# Substitutions in a minibinder against a Colwellia DUF2384 protein

A phenylalanine on a loop at the very end of the target chain was the landmark of this binding site, with aromatic side chains from two binder helices gathered around it. The target was a DUF2384 domain-containing protein from Colwellia, possibly a single domain of it, and the binder was a helical minibinder of 89 residues.

Target sequence: MEKKDISSNYHKLEKCCGEFFDEKEKIYFFPLIASWAGSDRQAVSWFQNEKIPALGGKTGLEICRNNQMNDFLHYIRQIEYGGFS

Starting binder: SEEEEALARVVAQFEFFQFRIRTLLEEVRASPRASPELLRAAERLSRRYQRYWEEFERERDPALVPRYQRIFRALWREFQEIAARFQAQ

Folding the sequences together gives this model.
């Protein structure tokens, strides 16, 4: 998916957290998170508001702001790996 | 370790499922158009999820990870069926 397509297709995610992802990461993770959450809007809601016990009770937004992006991406991979297939 | 990673996958999946089932239940309960049958199905799914999560948390046994991954896939499939029925109403 081209850069322009990912930003326009996932506008809310881009606005909310695009600064934390490089372009390659956005192409992979935005569709994935939005699909799991049900929509771009629901993905933003999860990212901003859902406290994650496995990540010390922090939201995805808090994790990313604390320079723990690798921990967040690893957590996303754990969800993916275990069977949304 | 490989075992710790396997347990972490189950944790991540169940934590994400908790978000989805809680959100669905809130939406169904707030909808004047949702049938009582749909509400009961969503509530039953939520109770089944909670029992399996509590069971997993109590045991935390890496040997049971394949079992919990199968359980997660079944819960997710049922979730998708209920969500589709809700959207159709």
């Amino acid at each position: 998916m081209e850069k322009k397509d990912i930003s326009s297709n996932y506008h809310k995610l881009e606005k909310c957290c695009g600064e934390f992802f490089d372009e390659k990461e956005k192409i992979y993770f935005f569709p994935l998170i939005a699909s799991w959450a049900g929509s771009d809007r629901q993905a933003v809601s999860w990212f901003q508001n859902e406290k994650i016990p496995a990540l010390g009770g922090k939201t995805g937004l808090e994790i990313c702001r604390n320079n723990q992006m690798n921990d967040f991406l690893h957590y996303i991979r754990q969800i993916e790996y275990g069977g949304f297939s | 370790s490989e075992e710790e990673e396997a347990l972490a996958r189950v944790v991540a999946q169940f934590e994400f499922f908790q978000f989805r089932i809680r959100t669905l239940l809130e939406e169904v309960r707030a909808s004047p158009r949702a049938s009582p049958e749909l509400l009961r199905a969503a509530e039953r799914l939520s109770r089944r999820y909670q029992r399996y999560w509590e069971e997993f948390e109590r045991e935390r046994d890496p040997a049971l990870v394949p079992r919990y991954q199968r359980i997660f896939r079944a819960l997710w499939r049922e979730f998708q069926e209920i969500a589709a029925r809700f959207q159709a109403q």

The binder's helix 1 ran across the site, from H74 and Q78 on a target helix, past the loop residues P53 and A54, to W36, A37 and W46. Helix 3 joined it at that phenylalanine, the target's F84.

Every structure and outcome here reflects how a prediction model saw the interface, and none came from a laboratory. Each variant carried one substitution in the binder and was compared with the parent sequence, the best design up to that point.

## 1. R9→N

R9, on binder helix 1, lay against the target's Q78 and Y81. The R9→N variant was predicted to leave the binder less able to bind, and was dropped. Asparagine kept the same neighbours, but binder E5 lost its hydrogen bonds to target H74 and Q78, and binder A12 left target I79. The shorter side chain may have seated this end of the helix less securely.

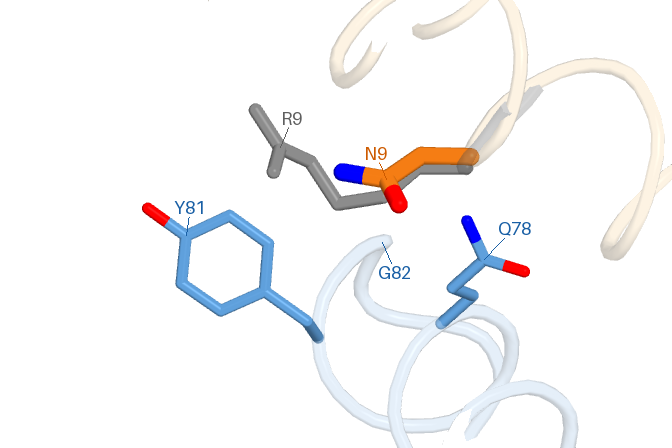
R9→N beside target Q78, Y81 and G82, with the old side chain gray, the new one orange and target residues blue. Only one of the repeated predictions is pictured each time, with dashes for its possible hydrogen bonds; the text goes by what most predictions agree on, which may be fewer bonds.

## 2. A12→S

A12, one turn along, nestled among the target's Y75, Q78 and I79. All told, the A12→S variant was predicted to bind far more weakly. No reliable bound arrangement emerged, so there were no new contacts to inspect. A hydroxyl is costly to remove from water, and this largely nonpolar niche probably offered too little in return.

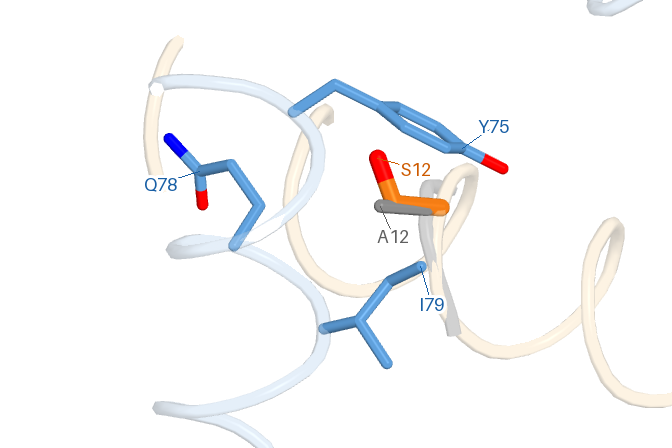
A12→S with target Y75, Q78 and I79.

## 3. R73→V

R73, on helix 3, only grazed the target's G82 and G83. If tested, R73→V would be expected to come out about level with the parent sequence, which was retained. Valine made no lasting contact with the target, and binder E5 lost its hydrogen bond to target Q78. The arginine had apparently contributed little.

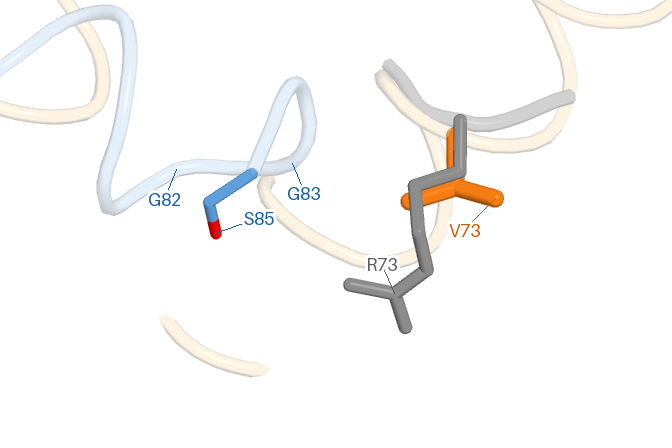
R73→V near target G82, G83 and S85.

## 4. F72→S

F72, also on helix 3, rested against the target's F84. The F72→S substitution was predicted to weaken binding and was set aside. Serine had no consistent contact with the target. Binder Q13 now met target F84, while binder E5 lost its hydrogen bond to target H74. So small a residue may have left this edge of the interface underfilled.

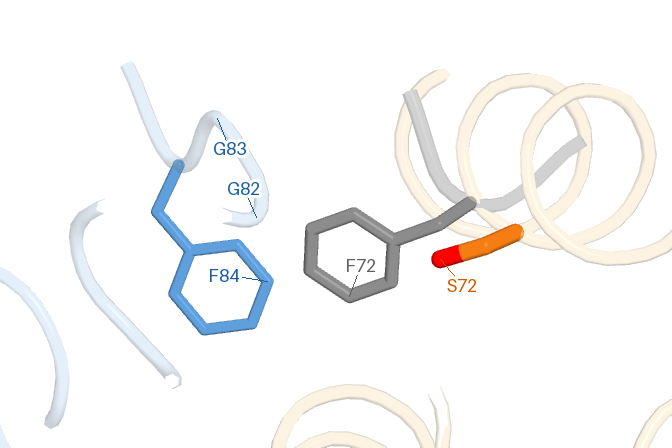
F72→S beside target G82, G83 and F84.

## 5. F72→Q

The same ring beside target F84 was next replaced with glutamine. Overall, predicted binding was about the same, and the parent sequence stayed.

Glutamine only brushed target F84, but binder Q13 packed against that ring and moved its hydrogen bond from the backbone of target G82 to that of Q78. Binder Q80 bonded to the backbone of target S85, while binder A12 lost target I79 and binder R20 lost its bond to target A37. Gains and losses may have balanced, so an aromatic ring did not seem essential here.

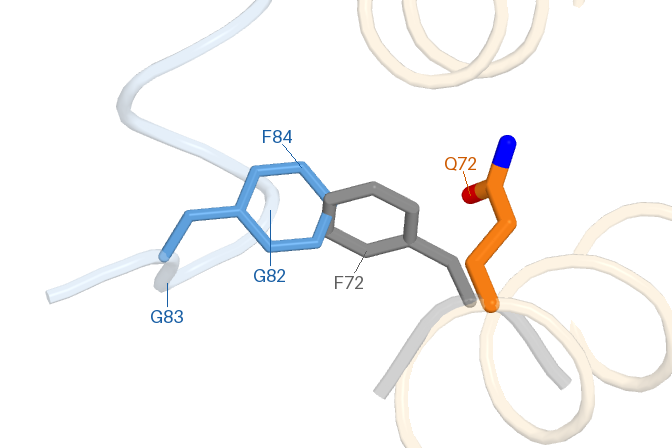
F72→Q beside target G82, G83 and F84.

## 6. R9→L

This variant exchanged the arginine lying on target Q78 and Y81 for leucine. In a test, R9→L would be expected to fall far behind the parent sequence. The binder could not be placed on the target with confidence. Arginine and asparagine both end in polar groups, so a branched, wholly nonpolar side chain may have been ill suited to lie beside the target's glutamine and tyrosine.

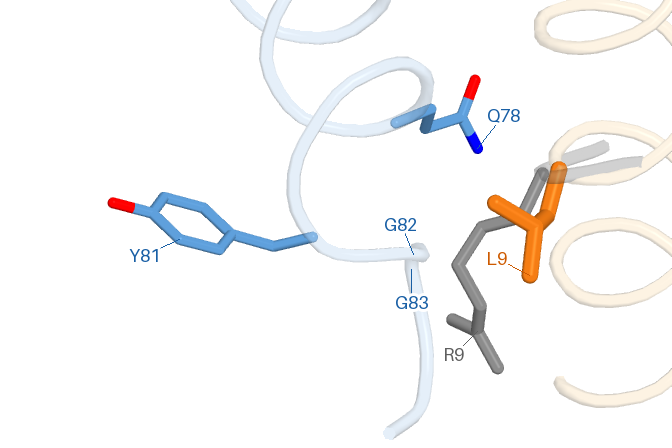
R9→L with target Q78, Y81, G82 and G83.

## 7. F19→I

F19, farther along helix 1, packed against the target's A37, W46 and E50. The F19→I variant was predicted to be far less able to bind, and gave no dependable model of the complex. Isoleucine is hydrophobic too, but shorter and branched next to the backbone. It probably could not replace the reach and flat face of a ring against the target's tryptophan.

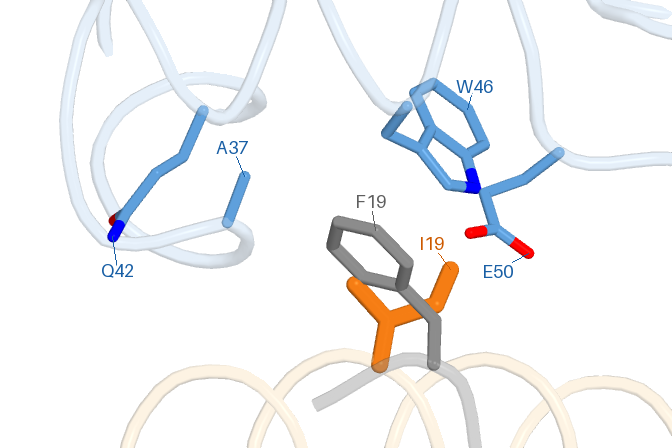
F19→I with target A37, Q42, W46 and E50.

## 8. E15→G

E15, in the middle of helix 1, touched target P53 and A54 and formed hydrogen bonds to target Y75 and the backbone of A54. On the whole, E15→G was predicted to bind far more weakly. Its position on the target was left uncertain. Glycine offers no side chain to pack against the target loop and tends to loosen a helix, and either effect could have been responsible.

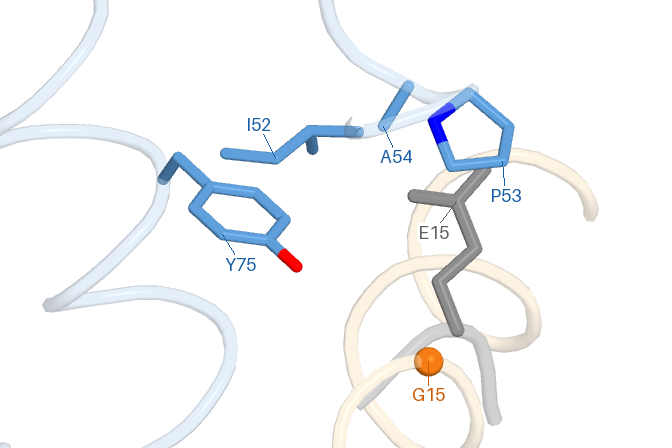
E15→G with target I52, P53, A54 and Y75.

## 9. A8→M

A8, on helix 1, made only glancing contact with target Q78. If tested, A8→M would be expected to trail the parent sequence. Methionine reached target A54 and Q78, but binder R20 lost its hydrogen bond to the backbone of target A37. The extra bulk may have nudged the helix out of place, a reminder that added contact need not be an advantage.

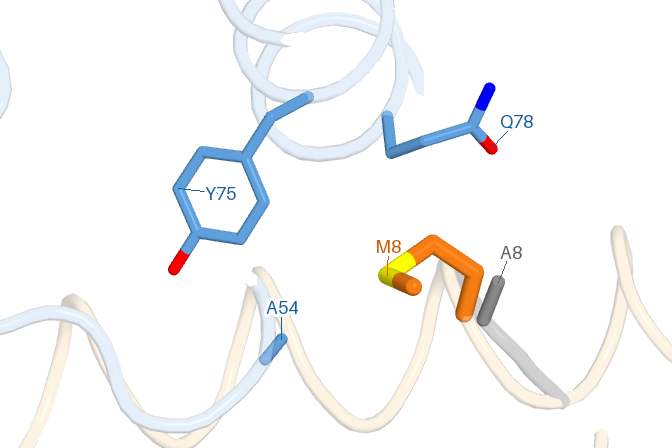
A8→M with target A54, Y75 and Q78.

## 10. F19→W

The phenylalanine against target A37, W46 and E50 was now replaced with tryptophan. This variant was predicted to be far better able to bind, and it became the parent sequence.

W19 kept the old neighbours and also reached target Q42. Elsewhere, binder Q13 switched its backbone partner from target G82 to Q78, and binder F16 lost touch with target A37. Taken with the isoleucine result, this suggested that the patch favored a broad aromatic surface, which tryptophan supplied more fully than phenylalanine.

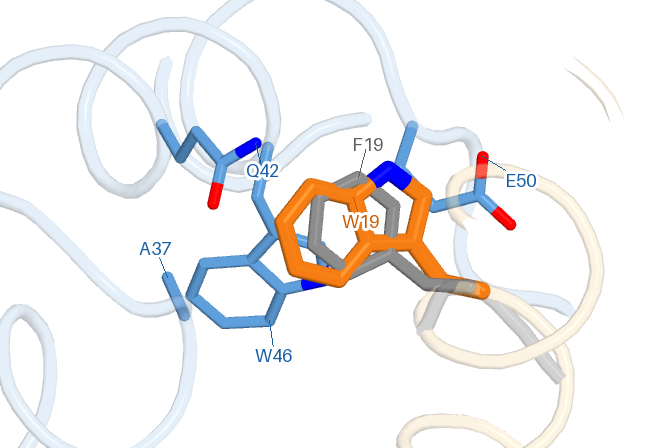
F19→W with target A37, Q42, W46 and E50.

## 11. E5→H

E5, near the start of helix 1, formed hydrogen bonds with target H74 and Q78. All told, E5→H was predicted to bind far more weakly than the W19 parent sequence. Histidine scarcely reached target Q78, binder Q13 lost its bond to that residue's backbone, and binder W19 lost target Q42. The ring was probably a poor stand-in for a flexible carboxylate, and the disturbance seemed to spread along the helix.

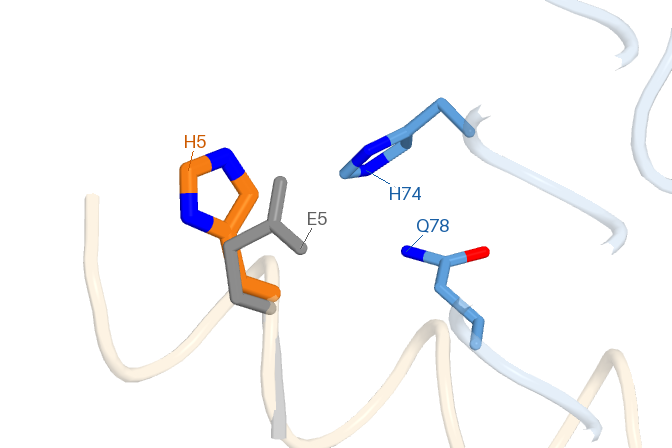
E5→H with target H74 and Q78.

## 12. Q13→S

In the parent sequence, Q13 on helix 1 bonded to the backbone of target Q78 and leaned on target I79. If tested, Q13→S would be expected to come out ahead, and it was carried forward alongside W19.

Serine formed hydrogen bonds to the backbone of target I79 and G82 and packed against G82 and F84. Binder F16 regained target A37, binder F72 met target G83, and binder Q69 bonded to the backbone of target Y81, although binder E27 lost its bond to target Q42. A short polar side chain probably let the target's glycine-rich tail settle closer while satisfying its exposed backbone.

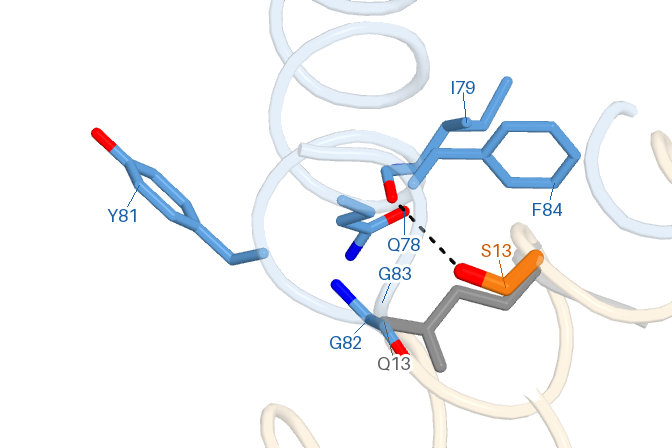
Q13→S with target Q78, I79, Y81, G82, G83 and F84.

## 13. E15→H

E15 still packed against target P53 and A54 and bonded to target Y75 and the A54 backbone. The E15→H variant was predicted to be about as able to bind as the parent sequence, which was kept. Histidine held only the contact with target P53. The glutamate's hydrogen bonds therefore looked dispensable, and glycine had more likely suffered from lost packing or a looser helix.

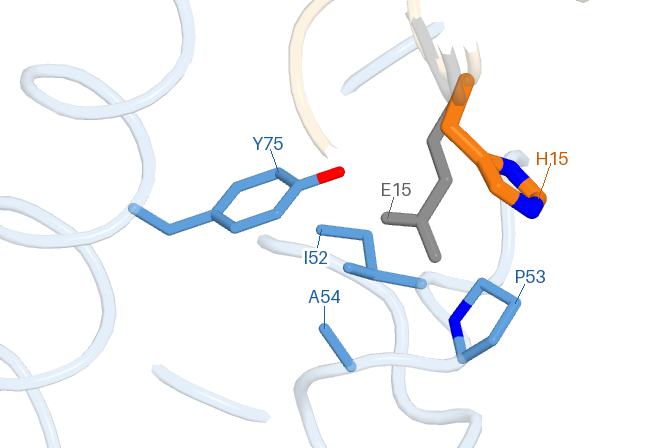
E15→H with target I52, P53, A54 and Y75.

## 14. R9→N

The arginine against target Q78 and Y81 was again changed to asparagine, now with W19 and S13 present. Predicted binding was essentially no different, and R9 stayed. Asparagine kept its neighbours and binder E5 again lost its bonds to target H74 and Q78, while binder Q69 gained a bond to the backbone of target G82. The remodelled interface may have absorbed a loss that the starting design could not.

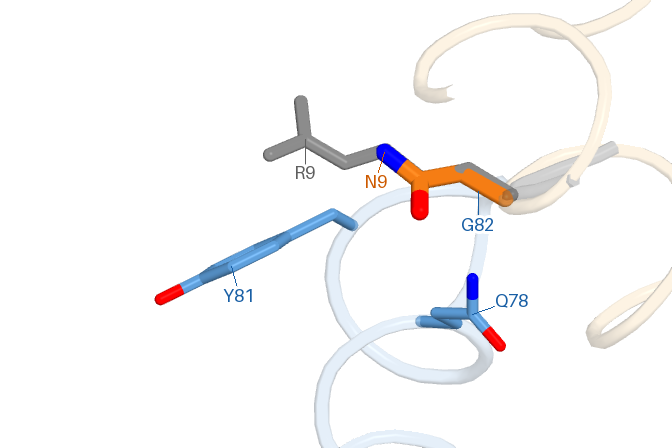
R9→N with target Q78, Y81 and G82.

## 15. A12→S

Serine was also revisited at A12, which still sat among target Y75, Q78 and I79. In a test, this variant would be expected to finish far behind the parent sequence. This time the model showed serine keeping those neighbours and adding a hydrogen bond to target Q78, while binder E15 stopped packing against target A54. The new bond presumably did not repay the cost of burying a hydroxyl.

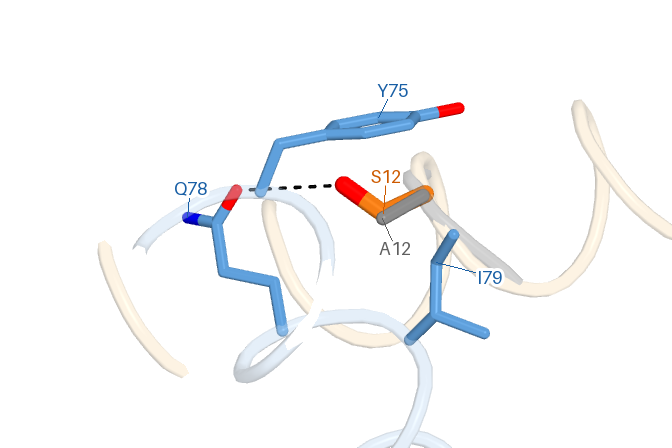
A12→S among target Y75, Q78 and I79.

## 16. F17→K

F17, on helix 1, lay against target F84. The F17→K variant was predicted to be less able to bind and was not kept. Lysine still touched that ring and bonded to the backbone of target G83, and binder E27 regained target Q42. However, binder S13 lost target F84 and its bond to I79, and binder E5 lost its bond to target H74. The phenylalanine had probably helped hold the target's tail against S13.

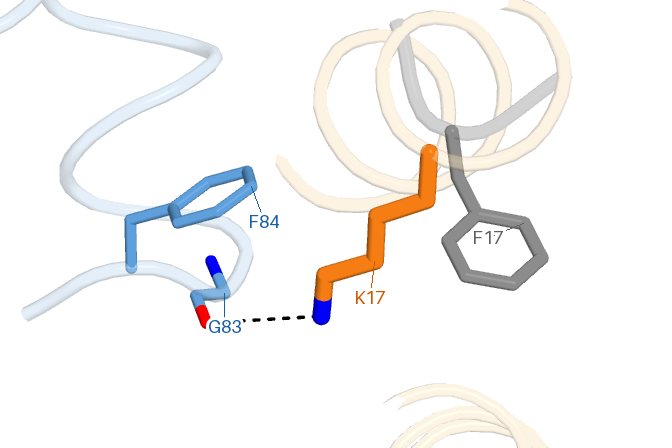
F17→K with target G83 and F84.

## 17. V10→S

V10, on helix 1, had no persistent contact with the target. Overall, V10→S was predicted to bind far more weakly. Serine just grazed target G82. Binder E5 lost its bonds to target H74 and Q78 and binder S13 its bond to target I79, while binder E27 regained target Q42. These changes did not readily explain so large an effect; valine may have supported the binder's own fold.

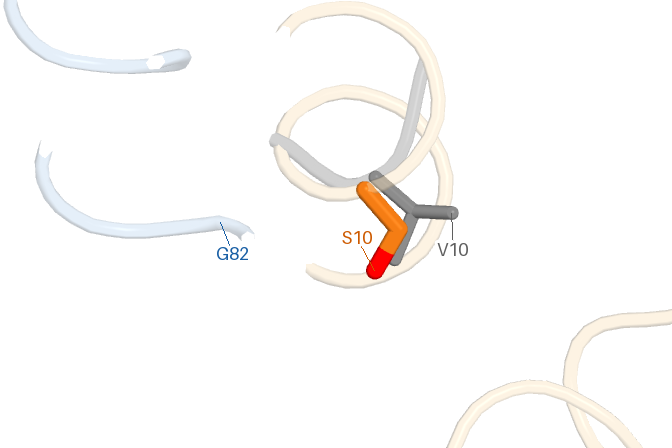
V10→S near target G82.

## 18. A12→D

The alanine enclosed by target Y75, Q78 and I79 was replaced with aspartate. If tested, A12→D would be expected to land far behind the parent sequence. Aspartate kept target Y75 and Q78 but lost I79. Binder E15 lost its hold on target A54 and binder S13 left target F84, although binder W19 gained a hydrogen bond to target E50. As with serine, a polar group seemed unwelcome here, and aspartate added bulk and charge as well.

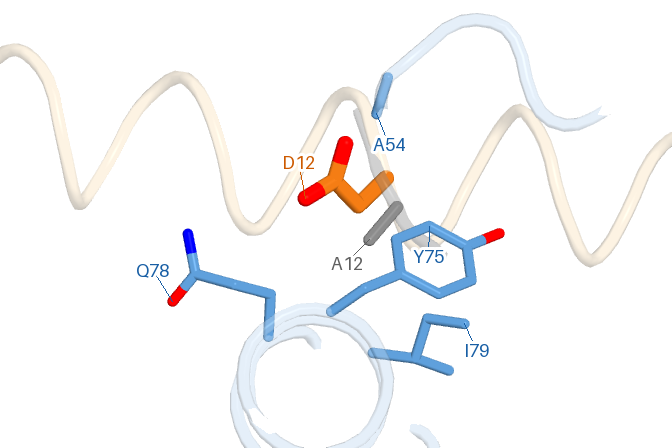
A12→D with target A54, Y75, Q78 and I79.

## The resulting design

The best design carried F19→W and Q13→S. It was predicted to bind far better than the starting binder, with a confidently modelled interface.

Final binder: SEEEEALARVVASFEFFQWRIRTLLEEVRASPRASPELLRAAERLSRRYQRYWEEFERERDPALVPRYQRIFRALWREFQEIAARFQAQ

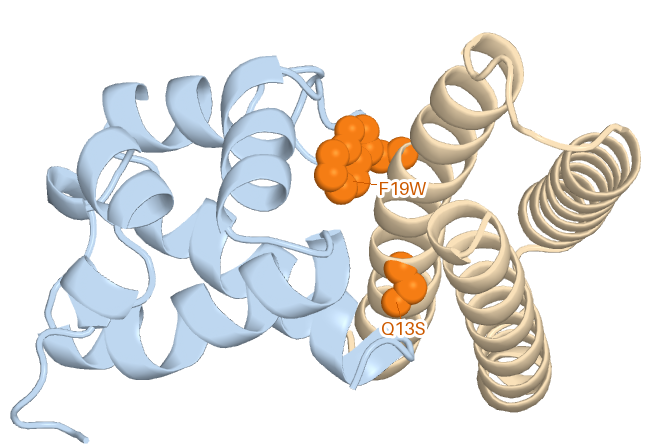
The whole final complex, with the target pale blue, the binder pale orange and the side chains that differ from the start as orange spheres.

## What the predictions favor

Helix 1 carried most of the interface. The predictions favored a large aromatic at binder position 19 against target A37, Q42, W46 and E50, a short polar serine at 13 beside the backbone of target I79 and G82, and alanine at 12 among target Y75, Q78 and I79. They also preferred glutamate to histidine at binder position 5, facing target H74 and Q78, and phenylalanine to lysine at 17, beside target F84.

Binder F16 spanned target W36, A37, W46, I79 and F84, and binder W76 also met F84. Binder R20 bonded to the backbone of target W36 and A37, and binder R22 formed a salt bridge with target E50. These were never varied, so their importance was inferred from contacts alone.

The binder tolerated histidine at 15, glutamine at 72 and valine at 73, and asparagine at 9 only in the improved design. The predictions argued against serine or aspartate at 12, isoleucine at 19, leucine at 9, glycine at 15, methionine at 8, and serine at 10 or 72.